Mutating a minibinder against a Trichonephila C2 domain-containing protein

Target sequence: MGRIFFVVYYENQEEKLHLFIKEVAFIQGRTGVTKIRNPFIRIYLLPQGKIFATTKVHFETLSPEYNEKFSEKILYHELEKTFLRFLLCDKMDDETYVSFGHVTVPLTEKNMRRNKMTWRDFERH

Starting binder, 73 residues: SRSAKIAAEIKFAEIYAKLSPEELKEIQKEYKEGKFDNPLLKDFSKEEKKHLKELFARIFGENRDLEDFLEER

Modelled complex:
């Protein structure tokens, strides 16, 4: 469905969760005649259901390079029960979009290393 | 051209959806060896292959190989 490349880490002094979205590659095109997409990523904290960030929309690509940084305050104790959920979205026109893939990442020490690019494959809804 | 870039992305995304992890590693290995003749890439034009190489340079860079394959997981 597509592969997201990102860095996530926690900064103890400022009590911030940091997220760098590098890029998504190999996005599957739309079904039908026009296959190209206008992809962007919506990021949620679960189970809270809070929006963490939304990337800019890239147009007419299946391999967008975002290079976007986001951060939010979160208590260290809260991390144990928190997941990042990435939604892979396609902007259909100025007012509408569809979500067509997802992946959820637990915020464990193994998954949170400063300067370590990791990747996950999106799953179909 | 832009249309060739889009076509290369569409074609490879369809291939990617069907690749095993082992097949992806082989394509990545061949790219790093300077080879671009994998049979799965046979139906790409010269211009499409140029764009695909640019994409592979982004995605198959050294840092991503190390994160994907080795003992940190």
């Amino acid at each position: 469905m597509g592969r997201i490349f990102f860095v996530v880490y926690y900064e103890n002094q400022e009590e911030k969760l940091h997220l760098f979205i590098k890029e998504v590659a190999f996005i599957q095109g739309r079904t039908g005649v026009t296959k190209i997409r206008n992809p962007f990523i919506r990021i949620y904290l679960l189970p809270q259901g809070k929006i963490f960030a939304t990337t800019k929309v890239h147009f007419e690509t299946l391999s967008p390079e975002y290079n976007e940084k986001f951060s939010e305050k979160i208590l260290y104790h809260e991390l144990e029960k928190t997941f990042l959920r990435f939604l892979l979205c396609d902007k259909m026109d100025d007012e509408t979009y569809v979500s067509f893939g997802h992946v959820t990442v637990p915020l464990t020490e193994k998954n949170m290393r400063r300067n370590k690019m990791t990747w996950r494959d999106f799953e179909r809804h | 051209s832009r249309s060739a870039k889009i076509a290369a992305e569409i074609k490879f995304a369809e291939i990617y959806a069907k690749l095993s992890p082992e097949e992806l590693k082989e394509i990545q290995k061949e790219y790093k060896e300077g080879k671009f003749d994998n049979p799965l890439l046979k139906d790409f034009s010269k211009e499409e292959k140029k764009h695909l190489k640019e994409l592979f340079a982004r995605i198959f860079g050294e840092n991503r190989d190390l994160e994907d394959f080795l003992e940190e997981r």

The site on this C2 domain-containing protein spanned several strands and their adjoining loops. At the start, the binder's first helix ran past the target's Ile36, Leu62 and Phe26, its third helix met Phe5, Glu23, Ala25, Phe26 and Glu65, and its fourth reached Glu23. All structures and effects on binding described here were computed, not measured in a laboratory. Mutated residues always belong to the binder.

1. The first candidate put tyrosine in place of Phe12, glutamate in place of Ala17 and alanine in place of Ile59. Phe12 had rested on the target's Phe26, Ala17 had grazed its Gln28, and Ile59, in the third helix, had covered its Phe5, Glu23, Ala25 and Phe26. For this binder, the mutations were predicted to hinder binding severely, and they were dropped. No reliable pose emerged. Trimming Ile59 plausibly emptied a hydrophobic contact, though either companion could have contributed.

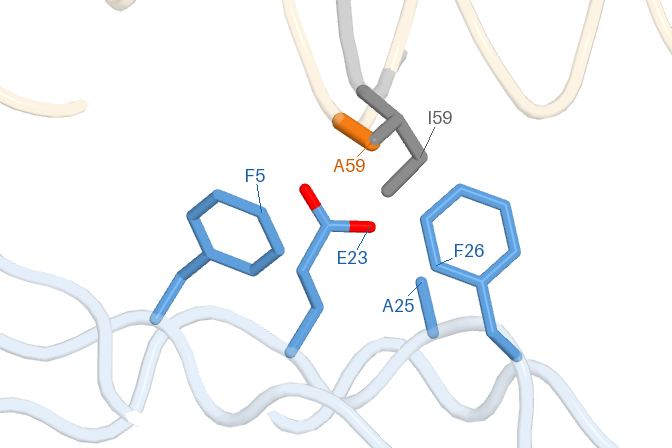
Alanine in place of Ile59 near the target's Phe5, Glu23, Ala25 and Phe26, with old side chains gray, new ones orange and target residues blue. Each close-up shows one of several predicted models, with close polar atoms joined by dashes; the description keeps to bonds found in a majority of the models.

2. Next came serine in place of Ala13, which had lightly touched the target's Phe26, Ile27, Gln28 and Leu62, and lysine in place of Arg64, a salt-bridge partner of its Glu23. Predicted binding, given these mutations, rose, making this the best design so far. Ser13's backbone hydrogen-bonded to the target's Gln28, while Lys64 held no lasting contact. The binder's Glu9 gained a bond to the target's Ser63 backbone, and its Leu70 engaged the target's Arg114. These gains may have outweighed the losses, but neither mutation could be credited alone.

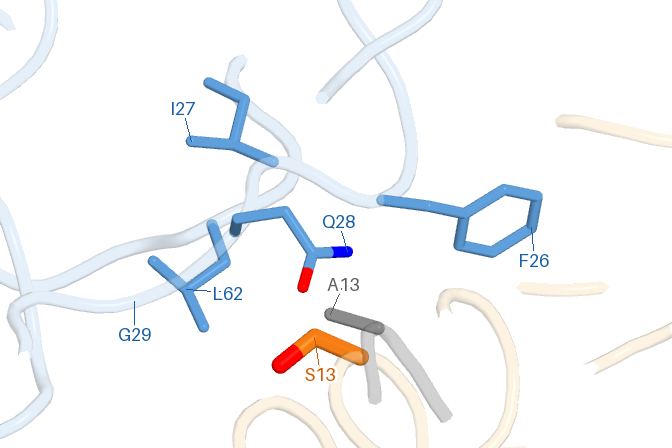
Serine in place of Ala13, near the target's Phe26, Ile27, Gln28 and Leu62.

3. Glutamate went in place of both Ile10, which had lain against the target's Lys35 and Ile36, and Ala17, beside its Gln28. The modelled interaction suffered badly, and the candidate was discarded. Glu10 met the target's Lys35 and Leu62 but left Ile36, while Glu17 bonded to its Met1 backbone. The bonds from the binder's Glu9 to Ser63 and Ser13 to Gln28 vanished. Perhaps the new polar contacts poorly repaid the lost hydrophobic packing.

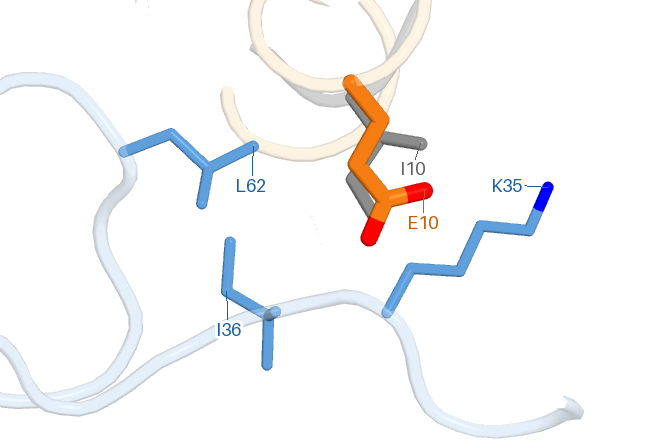
Glutamate in place of Ile10, with the target's Lys35, Ile36 and Leu62.

4. This candidate had proline in place of Ser13, whose backbone had bonded to the target's Gln28. The mutation was predicted to hinder binding greatly, so serine stayed. The complex could not be placed with confidence. Proline lacks an amide hydrogen and probably distorted the first helix where it approached the target.

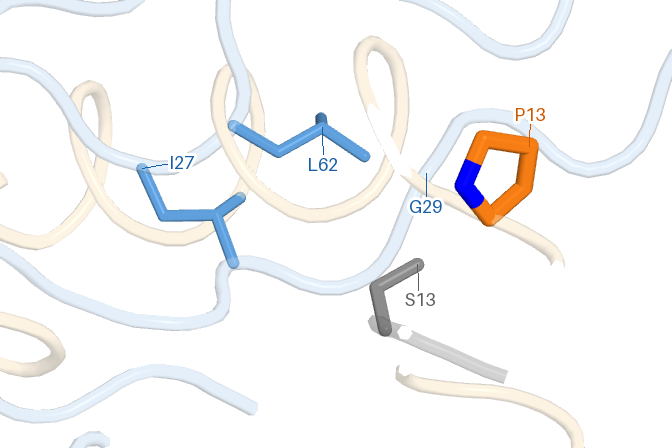
Proline in place of Ser13, overlaid on the earlier pose by the target's Ile27, Gly29 and Leu62.

5. Alanine returned in place of Ser13, the partner of the target's Gln28, with glycine in place of Asn63, a loop residue resting on its Met117. Computed binding dropped, and neither was kept. Ala13 preserved the backbone bond, but Gly63 only brushed Met117 and the binder's Leu70 left the target's Arg114. A more flexible loop may have loosened the fourth helix, although the missing hydroxyl could also have mattered.

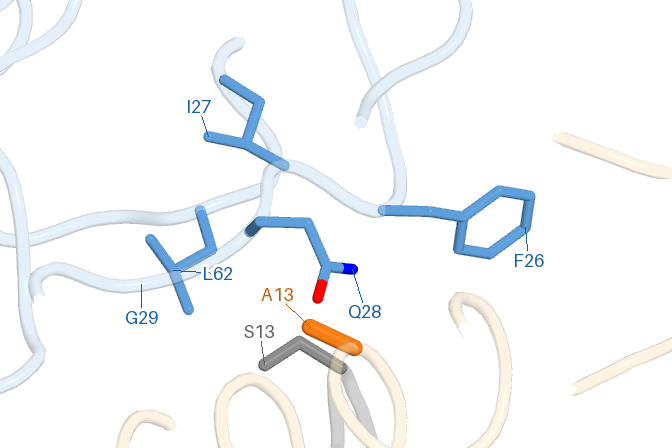
Alanine in place of Ser13, with the target's Phe26, Ile27, Gln28 and Leu62.

6. Isoleucine was tried in place of Tyr16, which had leaned on the target's Phe26, with methionine in place of Leu70, which had met its Tyr9, Arg114 and Asn115. The predicted interaction suffered heavily, and the pair was set aside. With no trustworthy pose, the cause stayed uncertain; losing an aromatic ring beside the target's Phe26 was one possibility.

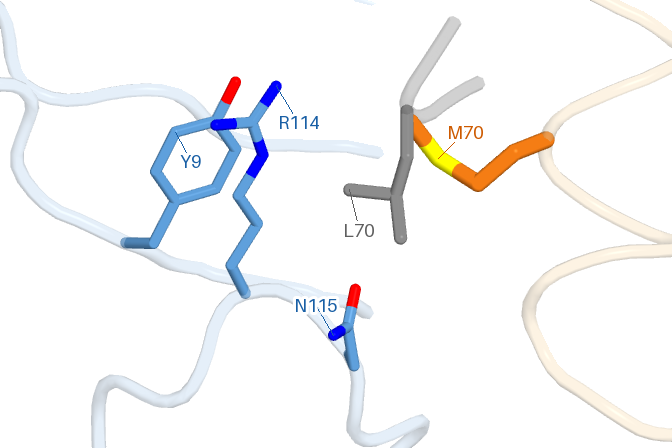
Methionine in place of Leu70, overlaid on the earlier pose by the target's Tyr9, Arg114 and Asn115.

7. Near the end of the fourth helix, glutamine went in place of Glu72, which had formed a salt bridge with the target's Lys69. For this binder, the mutation was predicted to help binding, and it joined the best design so far. Gln72 had no persistent partner, and the binder's Leu70 lost its backbone bond to the target's Arg114. The contacts did not explain the gain, but the salt bridge was evidently dispensable.

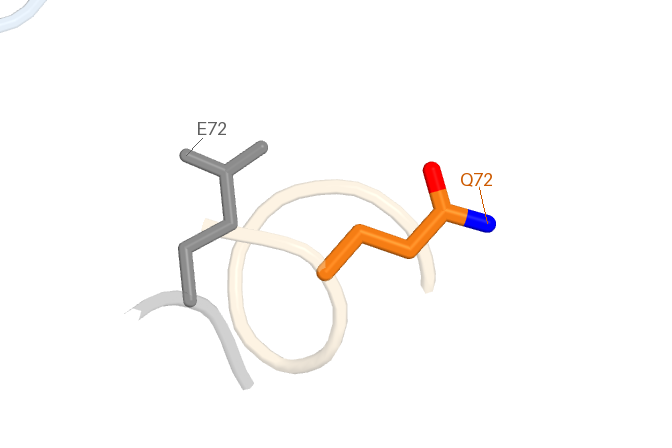
Glutamine in place of Glu72, with the old binder overlaid on the new pose.

8. The first helix received glutamate in place of Ile10, alanine in place of Glu14 and leucine in place of Ala17. Ile10 had contacted the target's Lys35 and Ile36, Glu14 had skimmed its Lys35, and Ala17 had rested on its Gln28. Expected binding dropped steeply, and all were rejected. No credible pose resulted. As in candidate 3, a charge at position 10 came with a larger residue at 17, and either might have disturbed the fit.

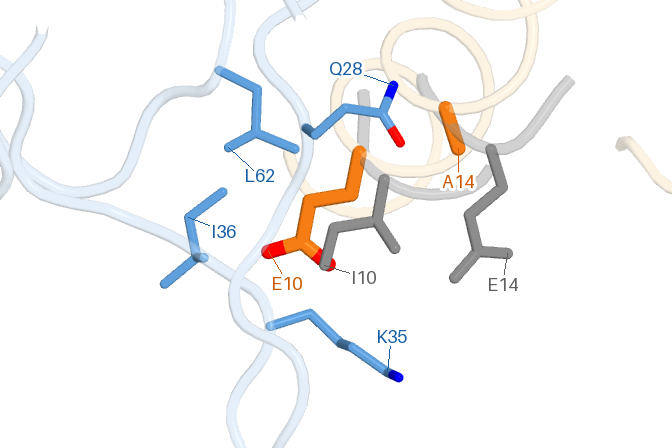
Glutamate in place of Ile10 and alanine in place of Glu14, overlaid on the earlier pose by the target's Gln28, Lys35 and Ile36.

9. Here tyrosine stood in place of Ile6, methionine in place of Ile10 and isoleucine in place of Leu66. Both original isoleucines had touched the target's Ile36, Ile10 also its Lys35, and Leu66 its Met117. The modelled interaction suffered greatly, so none was retained. The pose was unresolved. Since the replacements were largely hydrophobic, side-chain shape probably mattered at one or more of these positions.

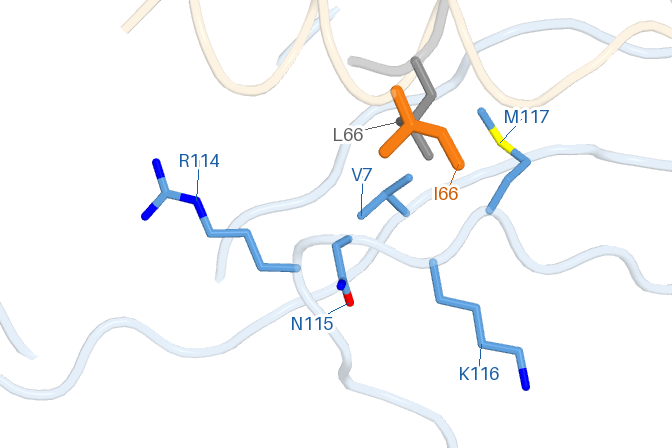
Isoleucine in place of Leu66, near the target's Val7, Arg114 and Met117.

10. Lysine went in place of Arg2, which had paired with the target's Glu60, and serine in place of Ala17, against its Gln28. These mutations were predicted to hinder binding and were not adopted. Each new residue only grazed the old partner, and the binder's Ile10 and Phe56 lost the target's Ile36 and Phe26, respectively. Serine, which favors helices less than alanine, may have unsettled the packing, but its effect was not isolated.

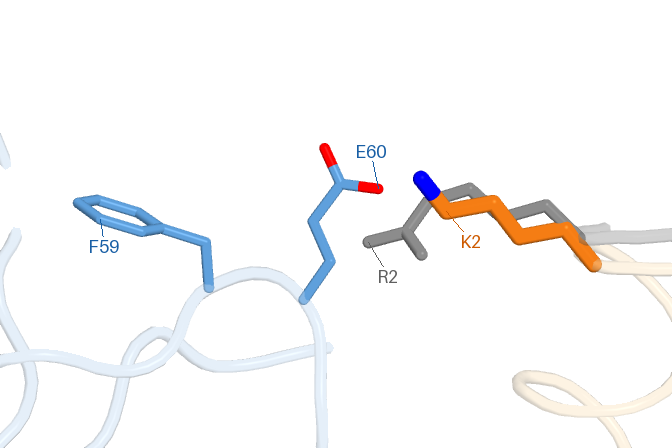
Lysine in place of Arg2, with the target's Phe59 and Glu60.

11. In the third helix, tyrosine was put in place of both Phe56 and Phe60, each a contact of the target's Phe26. Predicted binding fell sharply, and the phenylalanines stayed. Tyr56 still reached that ring, but Tyr60 did not, and the binder's Ile59 lost the target's Ala25. The added hydroxyls probably sat poorly in a close, nonpolar cluster.

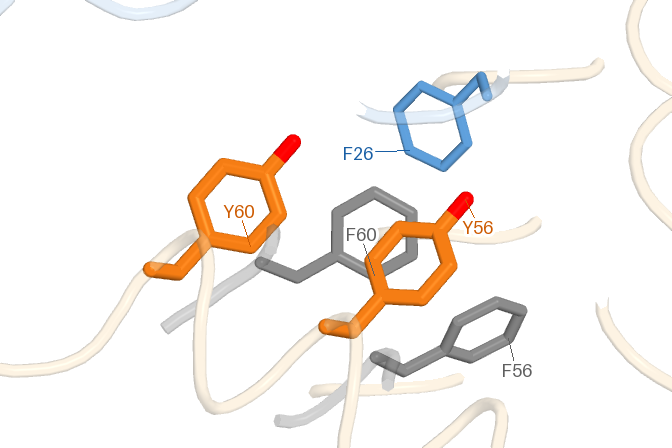
Tyrosine in place of Phe56 and Phe60, beside the target's Phe26.

12. This candidate carried glutamine in place of Glu26 in the second helix, with glutamate in place of Lys50 and lysine in place of Glu54 in the third. None had steadily touched the target. The computed interaction benefited, and this became the best design so far. The new residues also stayed clear of the interface, so contacts offered no explanation. Altered charge balance or helix stability might have been responsible.

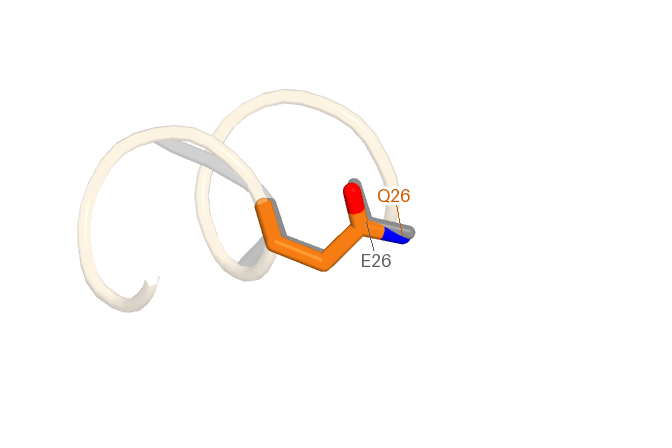
Glutamine in place of the binder's Glu26.

13. Alanine went in place of the binder's Gln28 in the second helix, with lysine in place of Leu40 and threonine in place of Ser45, both loop residues. All had lacked lasting target contacts. The set was predicted to be roughly binding-neutral and was not carried forward. The replacements likewise found no partners, suggesting tolerant positions away from the site.

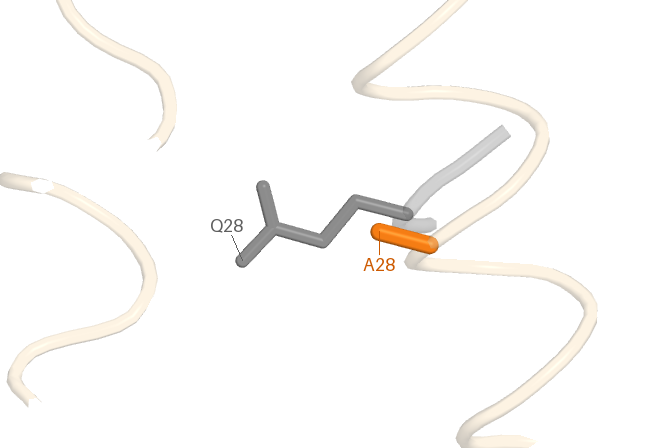
Alanine in place of the binder's Gln28.

14. Alanine in place of the binder's Gln28 was then paired with aspartate in place of Glu67, in the fourth helix; neither original had a steady target partner. Modelled binding stayed about level, leaving the best design so far unchanged. The pose shifted, bringing the binder's Asp68 to the target's Trp119 and its Phe69 to Arg3 and Phe5. The fourth helix apparently had more than one comparable way to settle.

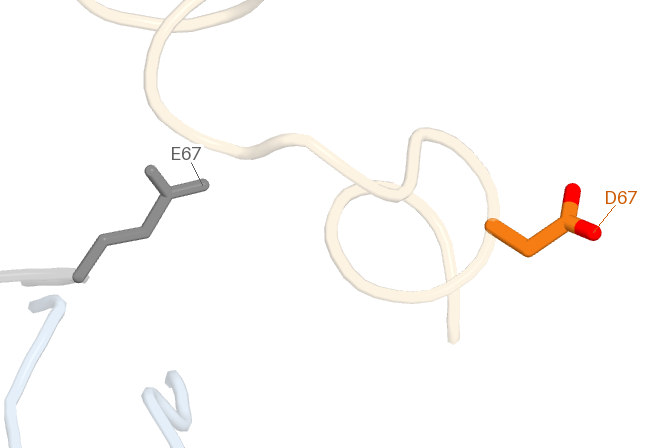
Aspartate in place of Glu67, with the old binder overlaid on the new pose.

15. Tyrosine was tried in place of Ser13, which by then hydrogen-bonded to the target's Ile27 backbone. The predicted interaction suffered severely, and serine was retained. No dependable pose was found. A position that had accommodated alanine and serine probably lacked room for a ring.

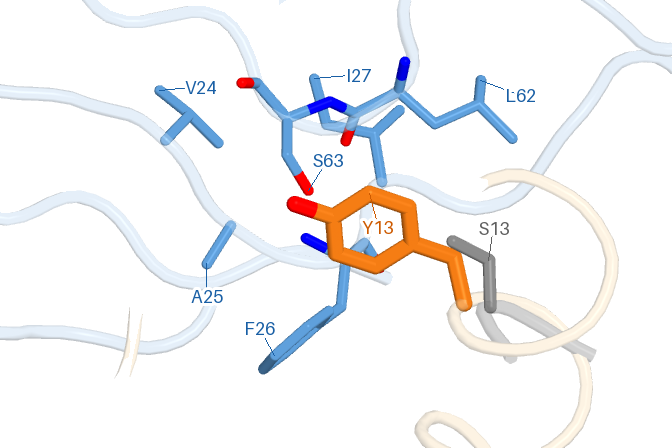
Tyrosine in place of Ser13, overlaid on the earlier pose by the target's Phe26, Ile27 and Leu62.

16. Leucine went in place of Ile15, a first-helix residue without a stable target contact. For this binder, the mutation was predicted to hinder binding strongly, and it was discarded. Leu15 also stayed off the target, while the binder's Glu14 gained a salt bridge to the target's Lys35 and its Leu66 reached Val7. Those contacts did not account for the loss; packing within the binder may have changed.

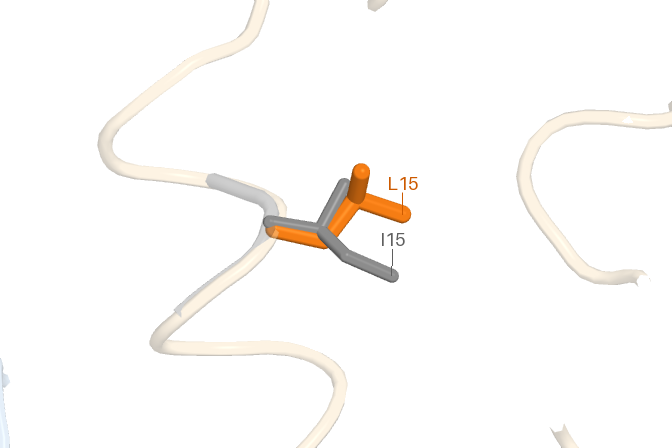
Leucine in place of Ile15.

17. Serine stood in place of Arg2, the salt-bridge partner of the target's Glu60. Expected binding stayed about level, and arginine was left in. Ser2 made no regular contact, so this bridge seemed to contribute little. That made Ser17 the likelier cause of the loss in candidate 10, though lysine was never tested alone.

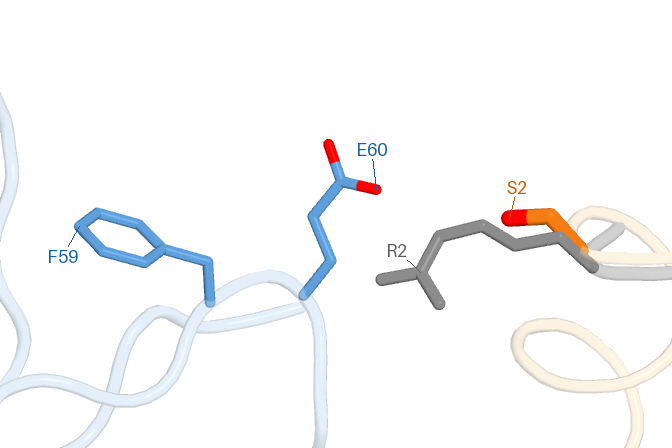
Serine in place of Arg2, with the target's Phe59 and Glu60.

18. This candidate combined lysine in place of Leu40, glycine in place of Asn63 and aspartate in place of Glu67. Only Asn63 had touched the target, lightly, at Lys22 and Met117. The modelled interaction suffered badly, and the set was dropped. Gly63 lost those contacts, the binder's Ser13 left the target's Ile27, and its Phe56 left Phe26. The other mutations had appeared in neutral candidates, so suspicion fell on glycine loosening the loop.

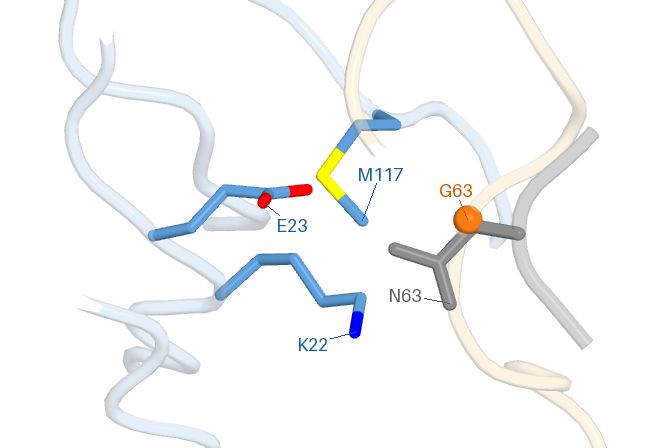
Glycine in place of Asn63, near the target's Lys22, Glu23 and Met117.

19. Tyrosine went in place of Phe56, which had lain on the target's Phe26, and valine in place of Leu70, which had met its Arg114 and Asn115. The pair was predicted to hinder binding greatly and was rejected. Neither replacement kept a steady contact, and the binder's Ser13 lost its bond to the target's Ile27. Valine may have been too short, or the tyrosine hydroxyl unwelcome, as suspected in candidate 11.

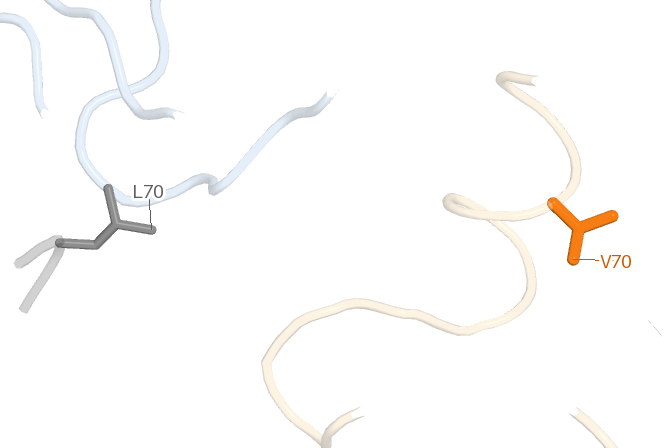
Valine in place of Leu70, with the old binder overlaid on the new pose.

The best design overall was candidate 12, with a confidently modelled interface and far better predicted binding than the start. It carried Ser13, Gln26, Glu50, Lys54, Lys64 and Gln72.

Final sequence: SRSAKIAAEIKFSEIYAKLSPEELKQIQKEYKEGKFDNPLLKDFSKEEKEHLKKLFARIFGENKDLEDFLEQR

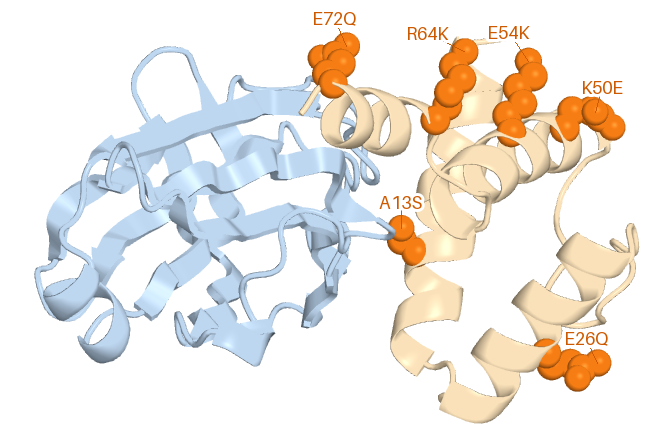
The final complex, with the target pale blue, the binder pale orange and side chains differing from the start as orange spheres.

The predictions favored a binder that surrounded the target's Phe26 with Phe12, Tyr16, Leu55, Phe56, Ile59 and Phe60, with Ile59 also covering the target's Phe5, Glu23 and Ala25. They favored isoleucines at binder positions 6 and 10 against the target's Ile36, and leucine at 70 against its Arg114 and Asn115, although these were only mutated in combinations. Position 13 suited a small residue, with serine bonding to the target's Ile27 backbone. The binder's Glu9 and Arg58 tied down the target's Thr61 to Ser63 loop, Arg58 also pairing with Glu23, but neither was varied. Salt bridges from binder positions 2, 64 and 72 appeared expendable.

The predictions disfavored proline or tyrosine at binder position 13, and even leucine at 15, away from the interface. With less certainty about individual blame, they also argued against replacing Ala17, putting a charge at 10, shrinking Ile59, introducing glycine at 63 or adding hydroxyls to the phenylalanines around the target's Phe26.